# Designing a minibinder against an Rrf2 family regulator

A helical phenylalanine stands out in this binding site, with two arginines and a lysine nearby. The target is an Rrf2 family transcriptional regulator from a Planctomycetota bacterium, and its partner is a 92-residue minibinder.

Target sequence: MTAPLCFTSWSFLGGAPLFQSPGRGRVLMKLTRASSYALHAVVFMAAQKQPNKPVASHNVAKARGIPERFLLKVLKPLVSARVLHSIKGPNGGYRLARSPAEISMLDIIEAVDGPIRGQAPLSQSDRDGHLDRKLDAICNQSAETLRKHLQKVRLSELIGKG

Starting binder: SFYPFNQEVTPEGIRELARLLIRAIDAGNEDDIRRILTDLAFLLVEMAKKRRESGESDDFDYDAMANALFDAYDAGDYDEMKRLLRELAALQ

In silico complex, binder last:
């Protein structure tokens, strides 16, 4: 069983104290930091004046204000998922593997975080297995709705001042 | 699947992710280990930046911890990872 990634949020203790910042409602779903950095990196590359020219990873790291070592941990999965191409050599770096209209927000998120899945945050008590399975199915249906929405969001929509 | 939250850049957020990563290691879930570790490392780097920008003095080197966790992970040394994570979980 994967760690309950989104799952602690709805019963985030019933009175979810860690997320009750002043002036904010509860945050039920949000991107991981890895996905956020991956999205920003890809948008940065897509917004370059010369989009076919590779962008060196140290330039992306500088623009995002993070150490290159940690940026590479998200760029590598993006290459494996064919969101980016890695170009070797002194003028190398990374560039989009597909046009911005062909890359979805879902492609980027799932490259880094794996497939979005729903899962009920289940206790280890002696609960009815039937209820646990029903809650799990509902969470998976909700996750699939989210996946369909994110798949419709194109990278081309994220470029610019939107 | 989404991780529970981008925790605010606070000691509480660091402690929570550290405990979550310990549980992922104990469960042997390699995908969760990698994802939680990556998110925790980014949080540590952001904390280091926040402390420098605020001018707060801090004896704890968050950047060094992020590097040490990844060094242990790359070496497959989960015992060392858990030792480091317990230090983070005890952070005030």
């Amino acid at each position: 069983m994967t760690a309950p990634l989104c799952f602690t949020s709805w019963s985030f203790l019933g009175g979810a104290p860690l997320f009750q910042s002043p002036g904010r409602g509860r945050v039920l779903m949000k991107l991981t930091r890895a996905s956020s950095y991956a999205l920003h990196a890809v948008v940065f590359m897509a917004a370059q004046k010369q989009p076919n020219k590779p962008v060196a990873s140290h330039n992306v790291a500088k623009a995002r204000g993070i150490p290159e070592r940690f940026l590479l941990k998200v760029l590598k999965p993006l290459v494996s998922a064919r969101v980016l191409h890695s170009i070797k050599g002194p003028n190398g770096g990374y560039r989009l593997a597909r046009s911005p209209a062909e890359i979805s927000m879902l492609d980027i998120i799932e490259a880094v975080d794996g497939p979005i899945r729903g899962q009920a945050p289940l206790s280890q008590s002696d609960r009815d297995g039937h209820l646990d399975r029903k809650l799990d199915a509902i969470c998976n249906q909700s996750a699939e709705t989210l996946r369909k929405h994110l798949q419709k969001v194109r990278l081309s929509e994220l470029i610019g001042k939107g | 699947s989404f991780y529970p939250f981008n925790q605010e850049v606070t000691p509480e957020g660091i402690r929570e992710l550290a405990r979550l990563l310990i549980r992922a290691i104990d469960a042997g879930n390699e995908d969760d280990i990698r994802r939680i570790l990556t998110d925790l490392a980014f949080l540590l780097v952001e904390m280091a930046k926040k402390r420098r920008e605020s001018g707060e003095s801090d004896d704890f080197d968050y950047d060094a911890m992020a590097n040490a966790l990844f060094d242990a992970y790359d070496a497959g040394d989960y015992d060392e990872m858990k030792r480091l994570l317990r230090e983070l979980a005890a952070l005030q």

All structures and binding effects here are computed, not measured, and may be mistaken. Each variant is compared with the parent sequence, the best design up to that point.

## Val9 to Asp

Problem: What does an acid at binder loop position 9 do?

Solution: Predicted binding is about unchanged. Val9 only grazes target Arg33, whereas Asp9 forms a salt bridge with it in a shifted pose. The cost of stripping water from the charges may cancel the gain. The parent sequence stays.

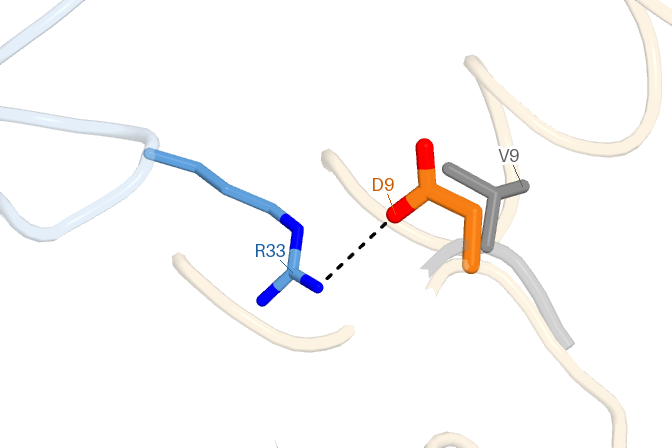
Val9 to Asp beside target Arg33, with the old binder laid onto the new pose, the old side chain gray, the new one orange and the target blue. The close-ups each come from a single predicted structure, whose polar contacts are dashed; a bond that most other predictions lack is treated as absent in the text.

## Asn6 to Ser and Phe70 to Met

Problem: How does the binder fare with serine in this loop and methionine in helix 3?

Solution: The pair is predicted to be roughly neutral and is not kept. Ser6 gives up Asn6's packing on target Lys30 and its hydrogen bond to the Leu31 backbone. Met70, still hydrophobic, preserves contact with target Phe70 and Lys73 and adds Arg69, perhaps compensating.

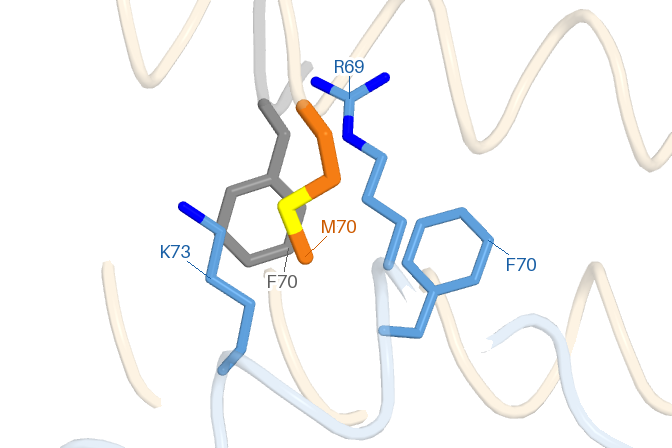
Binder Phe70 to Met, with target Arg69, Phe70 and Lys73.

## Glu16 to Asp and Glu46 to Gln

Problem: What follows from shortening one binder acid in helix 1 and neutralizing another in helix 2?

Solution: Predicted binding is far weaker, with no reliable pose, and both mutations are dropped. Glu16 has no steady target contact, but Glu46 forms a salt bridge with target Arg33 and a hydrogen bond with Tyr37. Losing that charge is the likelier cause, though it is not tested alone.

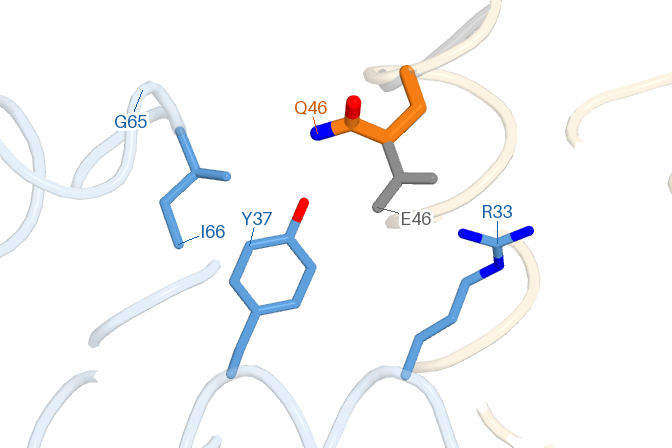
Glu46 to Gln, overlaid on the parent pose, with target Arg33 and Tyr37.

## Asn6 to Ala and Asp39 to Asn

Problem: What happens with alanine in the binder's loop and an amide in helix 2?

Solution: Predicted binding is stronger, and both mutations enter the parent sequence. Asp39 hydrogen-bonds to the backbone of target Arg33; Asn39 also bonds to the Ala34 backbone and to Asp113. An amide can donate a hydrogen bond to that acid, which a carboxylate would repel.

Ala6 still touches target Lys30 but loses the bond to Leu31, and in the shifted pose binder Glu8 pairs with Lys30. Neither mutation can take sole credit.

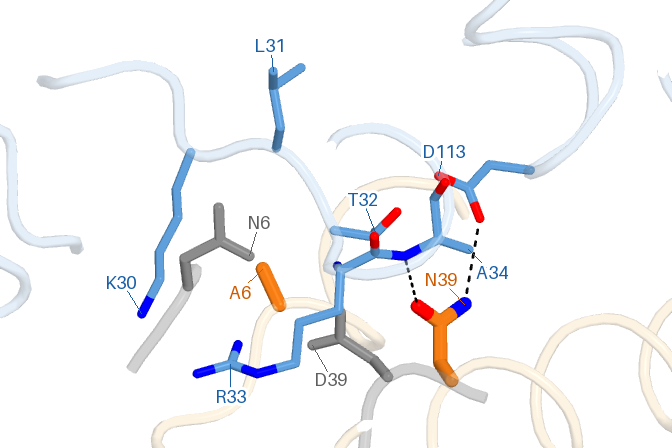
Asp39 to Asn and Asn6 to Ala, with target Lys30, Arg33, Ala34 and Asp113.

## Asp32 to Glu and Phe42 to Arg

Problem: How do a longer acid and an arginine suit binder helix 2?

Solution: They are predicted to be highly deleterious, leaving no dependable pose, and are discarded. Asp32 makes no lasting contact, whereas Phe42 nestles among target Arg33, Ala34, Tyr37, Ile66, Phe70 and Val74. Putting a charge in this largely hydrophobic pocket probably explains the loss.

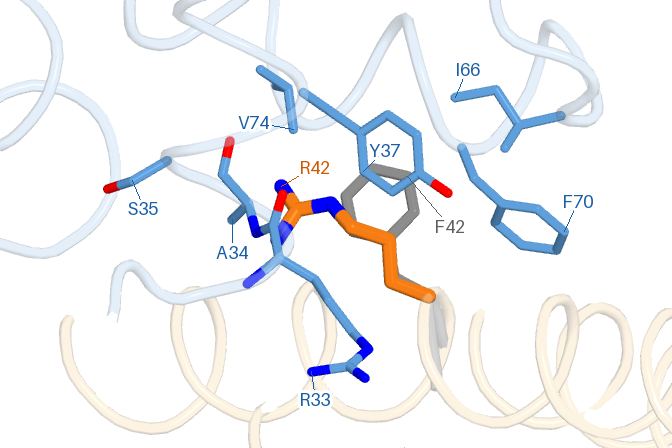
Phe42 to Arg, overlaid on the parent pose, with target Tyr37, Ile66, Phe70 and Val74.

## Arg35 to Gly and Asp74 to Glu

Problem: What if the binder sheds a side chain in helix 2 and lengthens an acid in helix 3?

Solution: Predicted binding is reduced, so the parent sequence stands. Arg35 rests against target Asp113, which Gly35 hardly reaches, and glycine may also loosen the helix. Asp74 pairs with target Arg69 and Lys73, but Glu74 holds only Lys73, and binder Asp71 loses Arg69 too. Either mutation could be responsible.

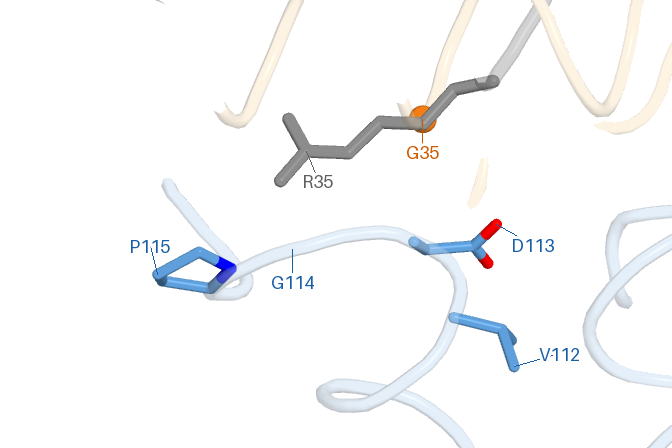
Arg35 to Gly, with target Val112, Asp113 and Gly114.

## Asn67 to His

Problem: What does an imidazole ring do in binder helix 3?

Solution: This mutation is predicted to improve binding greatly and is carried forward. Like Asn67, His67 hydrogen-bonds to target Arg69, but it also lies against target Phe70. The pose adjusts, and binder Phe2 and Tyr3 gain packing. A ring that is both polar and aromatic seems to suit these neighbors.

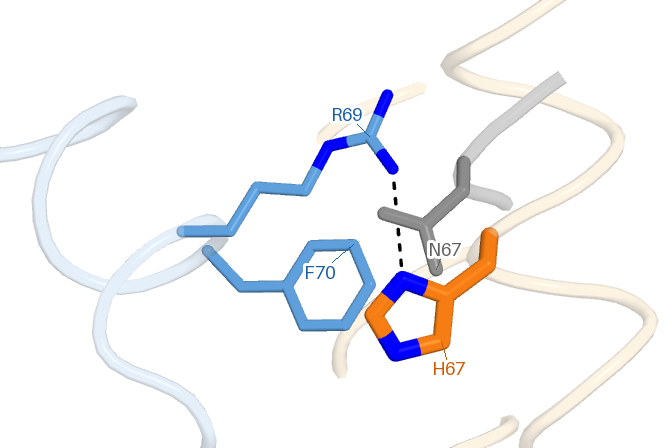
Asn67 to His, with target Arg69 and Phe70.

## Val45 to Ile

Problem: Does one extra carbon in binder helix 2 matter?

Solution: Predicted binding is improved, and Ile45 joins the parent sequence. Both side chains touch target Pro67 and Phe70, so the contacts alone do not explain the gain. Isoleucine may fill the same hydrophobic space more snugly.

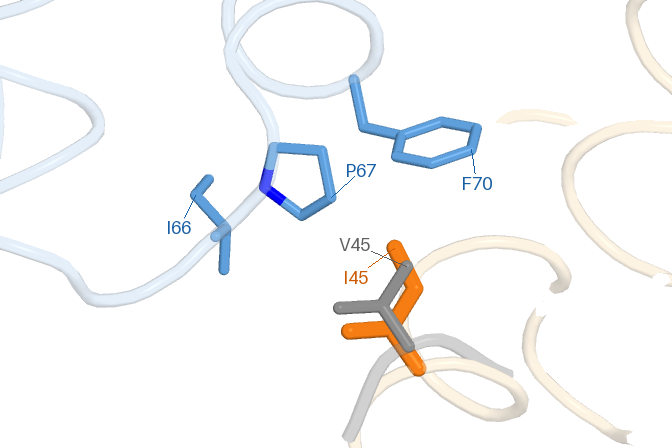
Val45 to Ile, with target Ile66, Pro67 and Phe70.

## Glu8 to Lys

Problem: What comes of reversing this charge in the binder's loop?

Solution: The reversal is predicted to be very harmful, so Glu8 stays. Glutamate forms a salt bridge with target Lys30, while Lys8 merely brushes Arg33 and is probably repelled by both. Binder Phe2 and Tyr3 also lose hydrophobic contacts.

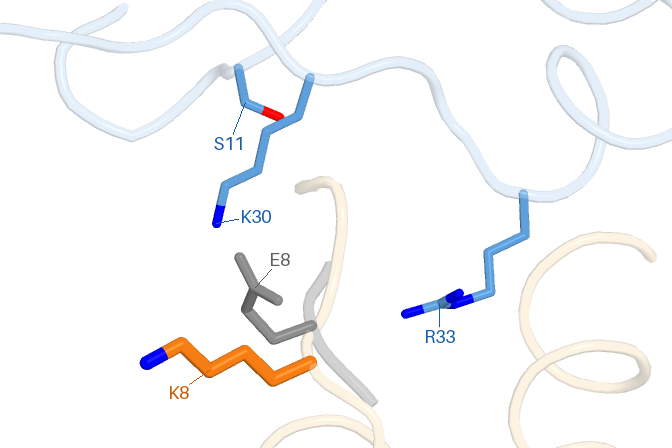
Glu8 to Lys, with target Lys30 and Arg33.

## Arg35 to Tyr

Problem: How does an aromatic side chain fare here in binder helix 2?

Solution: Predicted binding is much weaker, and Arg35 remains. Tyrosine keeps arginine's contacts with target Asp113 and Gly114 and adds Val112. However, the pose shifts, separating binder Phe2 from target Ile116 and Leu146, and binder Tyr3 from target Thr32. The rigid ring may gain local packing at the loop's expense.

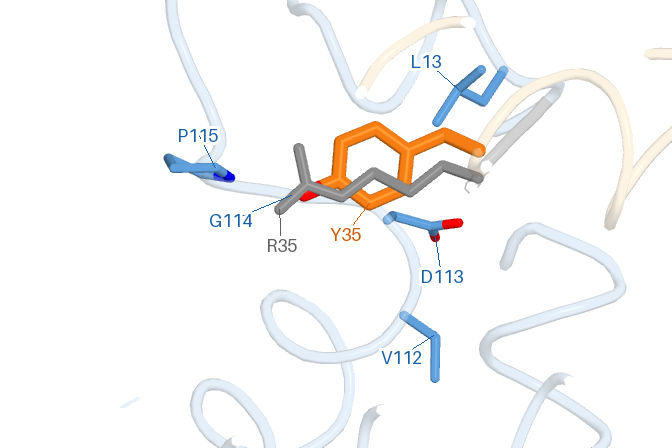
Arg35 to Tyr, with target Val112, Asp113 and Gly114.

## Pro4 to Phe and Asp74 to Glu

Problem: What happens when a loop phenylalanine accompanies the longer acid in binder helix 3?

Solution: The variant is predicted to impair binding severely and is set aside. Pro4 has no steady contact; Phe4 reaches target Met29, but binder Phe2 and Tyr3 lose packing. Glu74 keeps both salt bridges this time, which suggests, without proving, that proline's shaping of the loop matters.

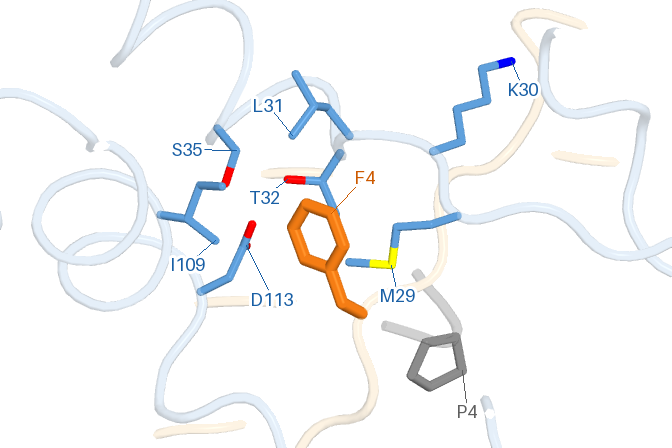
Pro4 to Phe near target Met29, with the old binder laid onto the new pose.

## Tyr3 to Leu

Problem: What does an aliphatic replacement for the binder's loop tyrosine do?

Solution: Predicted binding is sharply reduced, and Tyr3 is retained. Tyrosine lies against target Thr32, Ile109, Asp113 and Ile116 and hydrogen-bonds to the Gly114 backbone. Leu3 meets target Met29 instead, in an altered pose. The ring and hydroxyl likely anchor the loop together.

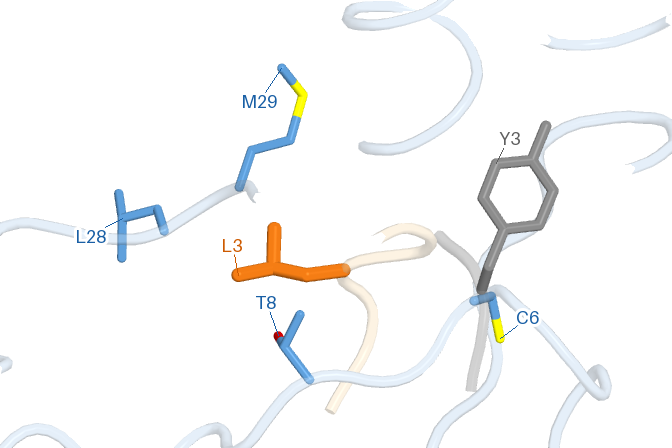
Tyr3 to Leu near target Leu28 and Met29, with the old binder laid onto the new pose.

## Arg35 to Leu and Phe42 to Ser

Problem: How does binder helix 2 respond to leucine and serine?

Solution: Predicted binding is far weaker, no convincing pose emerges, and neither mutation is kept. Small, polar serine presumably leaves Phe42's pocket unfilled. Replacing Arg35, which leans on target Asp113 and Gly114, may contribute.

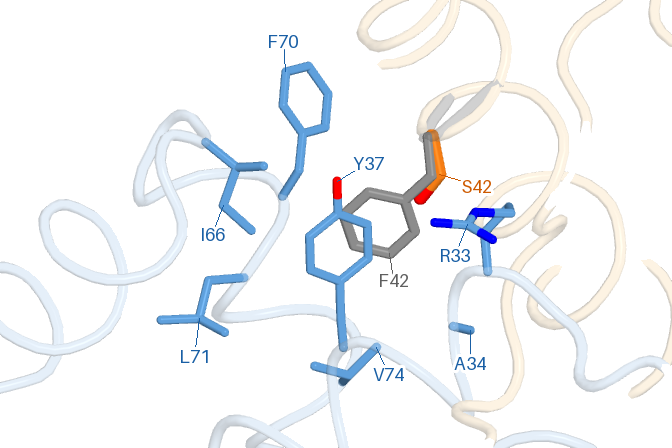
Phe42 to Ser, overlaid on the parent pose, with target Tyr37, Ile66, Phe70 and Val74.

## Ala66 to Val

Problem: What does a branched side chain do here in binder helix 3?

Solution: It is predicted to be strongly deleterious, so Ala66 stays. Both residues touch target Phe70, but with valine the pose moves, and binder Tyr3 and Phe5 lose contacts. There seems to be little room for extra bulk.

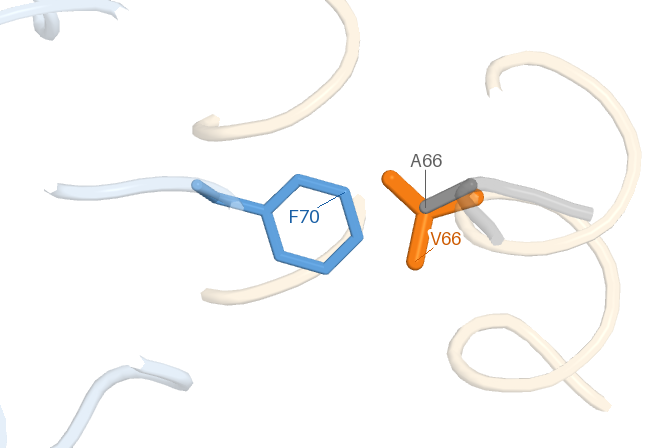
Ala66 to Val, with target Phe70.

## Phe2 to Trp and Ala66 to Val

Problem: What if that valine comes with a larger ring in the binder's loop?

Solution: Predicted binding is again greatly reduced, and the parent sequence holds. Phe2 sits on target Ile116 and Leu146, whereas Trp2 moves to target Phe7. Val66 still meets target Phe70. Since valine alone brings a large predicted loss, tryptophan's own effect is unclear.

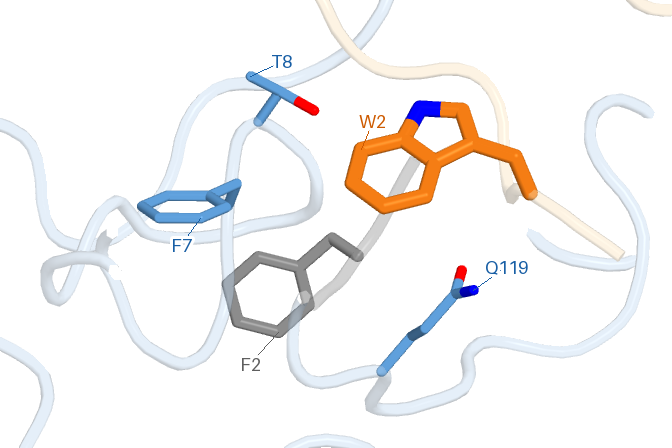
Phe2 to Trp near target Phe7, with the old binder laid onto the new pose.

## The final design

The best design combines Asn6 to Ala, Asp39 to Asn, Val45 to Ile and Asn67 to His, and its predicted binding is far stronger than the starting binder's.

Final sequence: SFYPFAQEVTPEGIRELARLLIRAIDAGNEDDIRRILTNLAFLLIEMAKKRRESGESDDFDYDAMAHALFDAYDAGDYDEMKRLLRELAALQ

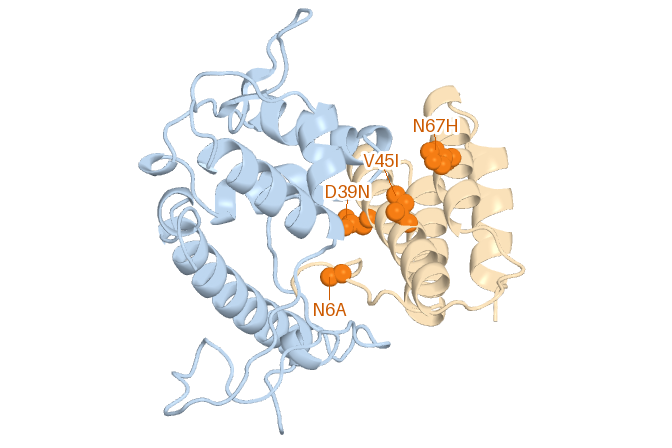
The final complex, with the target pale blue, the binder pale orange and the mutated side chains as orange spheres.

## What this target wants

The predictions favor a hydrophobic center, with binder Phe42 in its pocket and Ile45, a small Ala66 and His67 around target Phe70. Around it, they favor binder acids facing target bases: Glu8 with Lys30, Glu46 with Arg33, Asp71 with Arg69, and Asp74 with Arg69 and Lys73. Near target Asp113, the preferred binder has an amide at 39 and arginine at 35, while its Phe2 and Tyr3 hold the loop against target Ile116.

The predictions argue against polar residues at binder position 42, removing or reversing the charges at 46 and 8, leucine at 3, and bulk such as Tyr35 or Val66 that keeps local contacts but unseats the loop.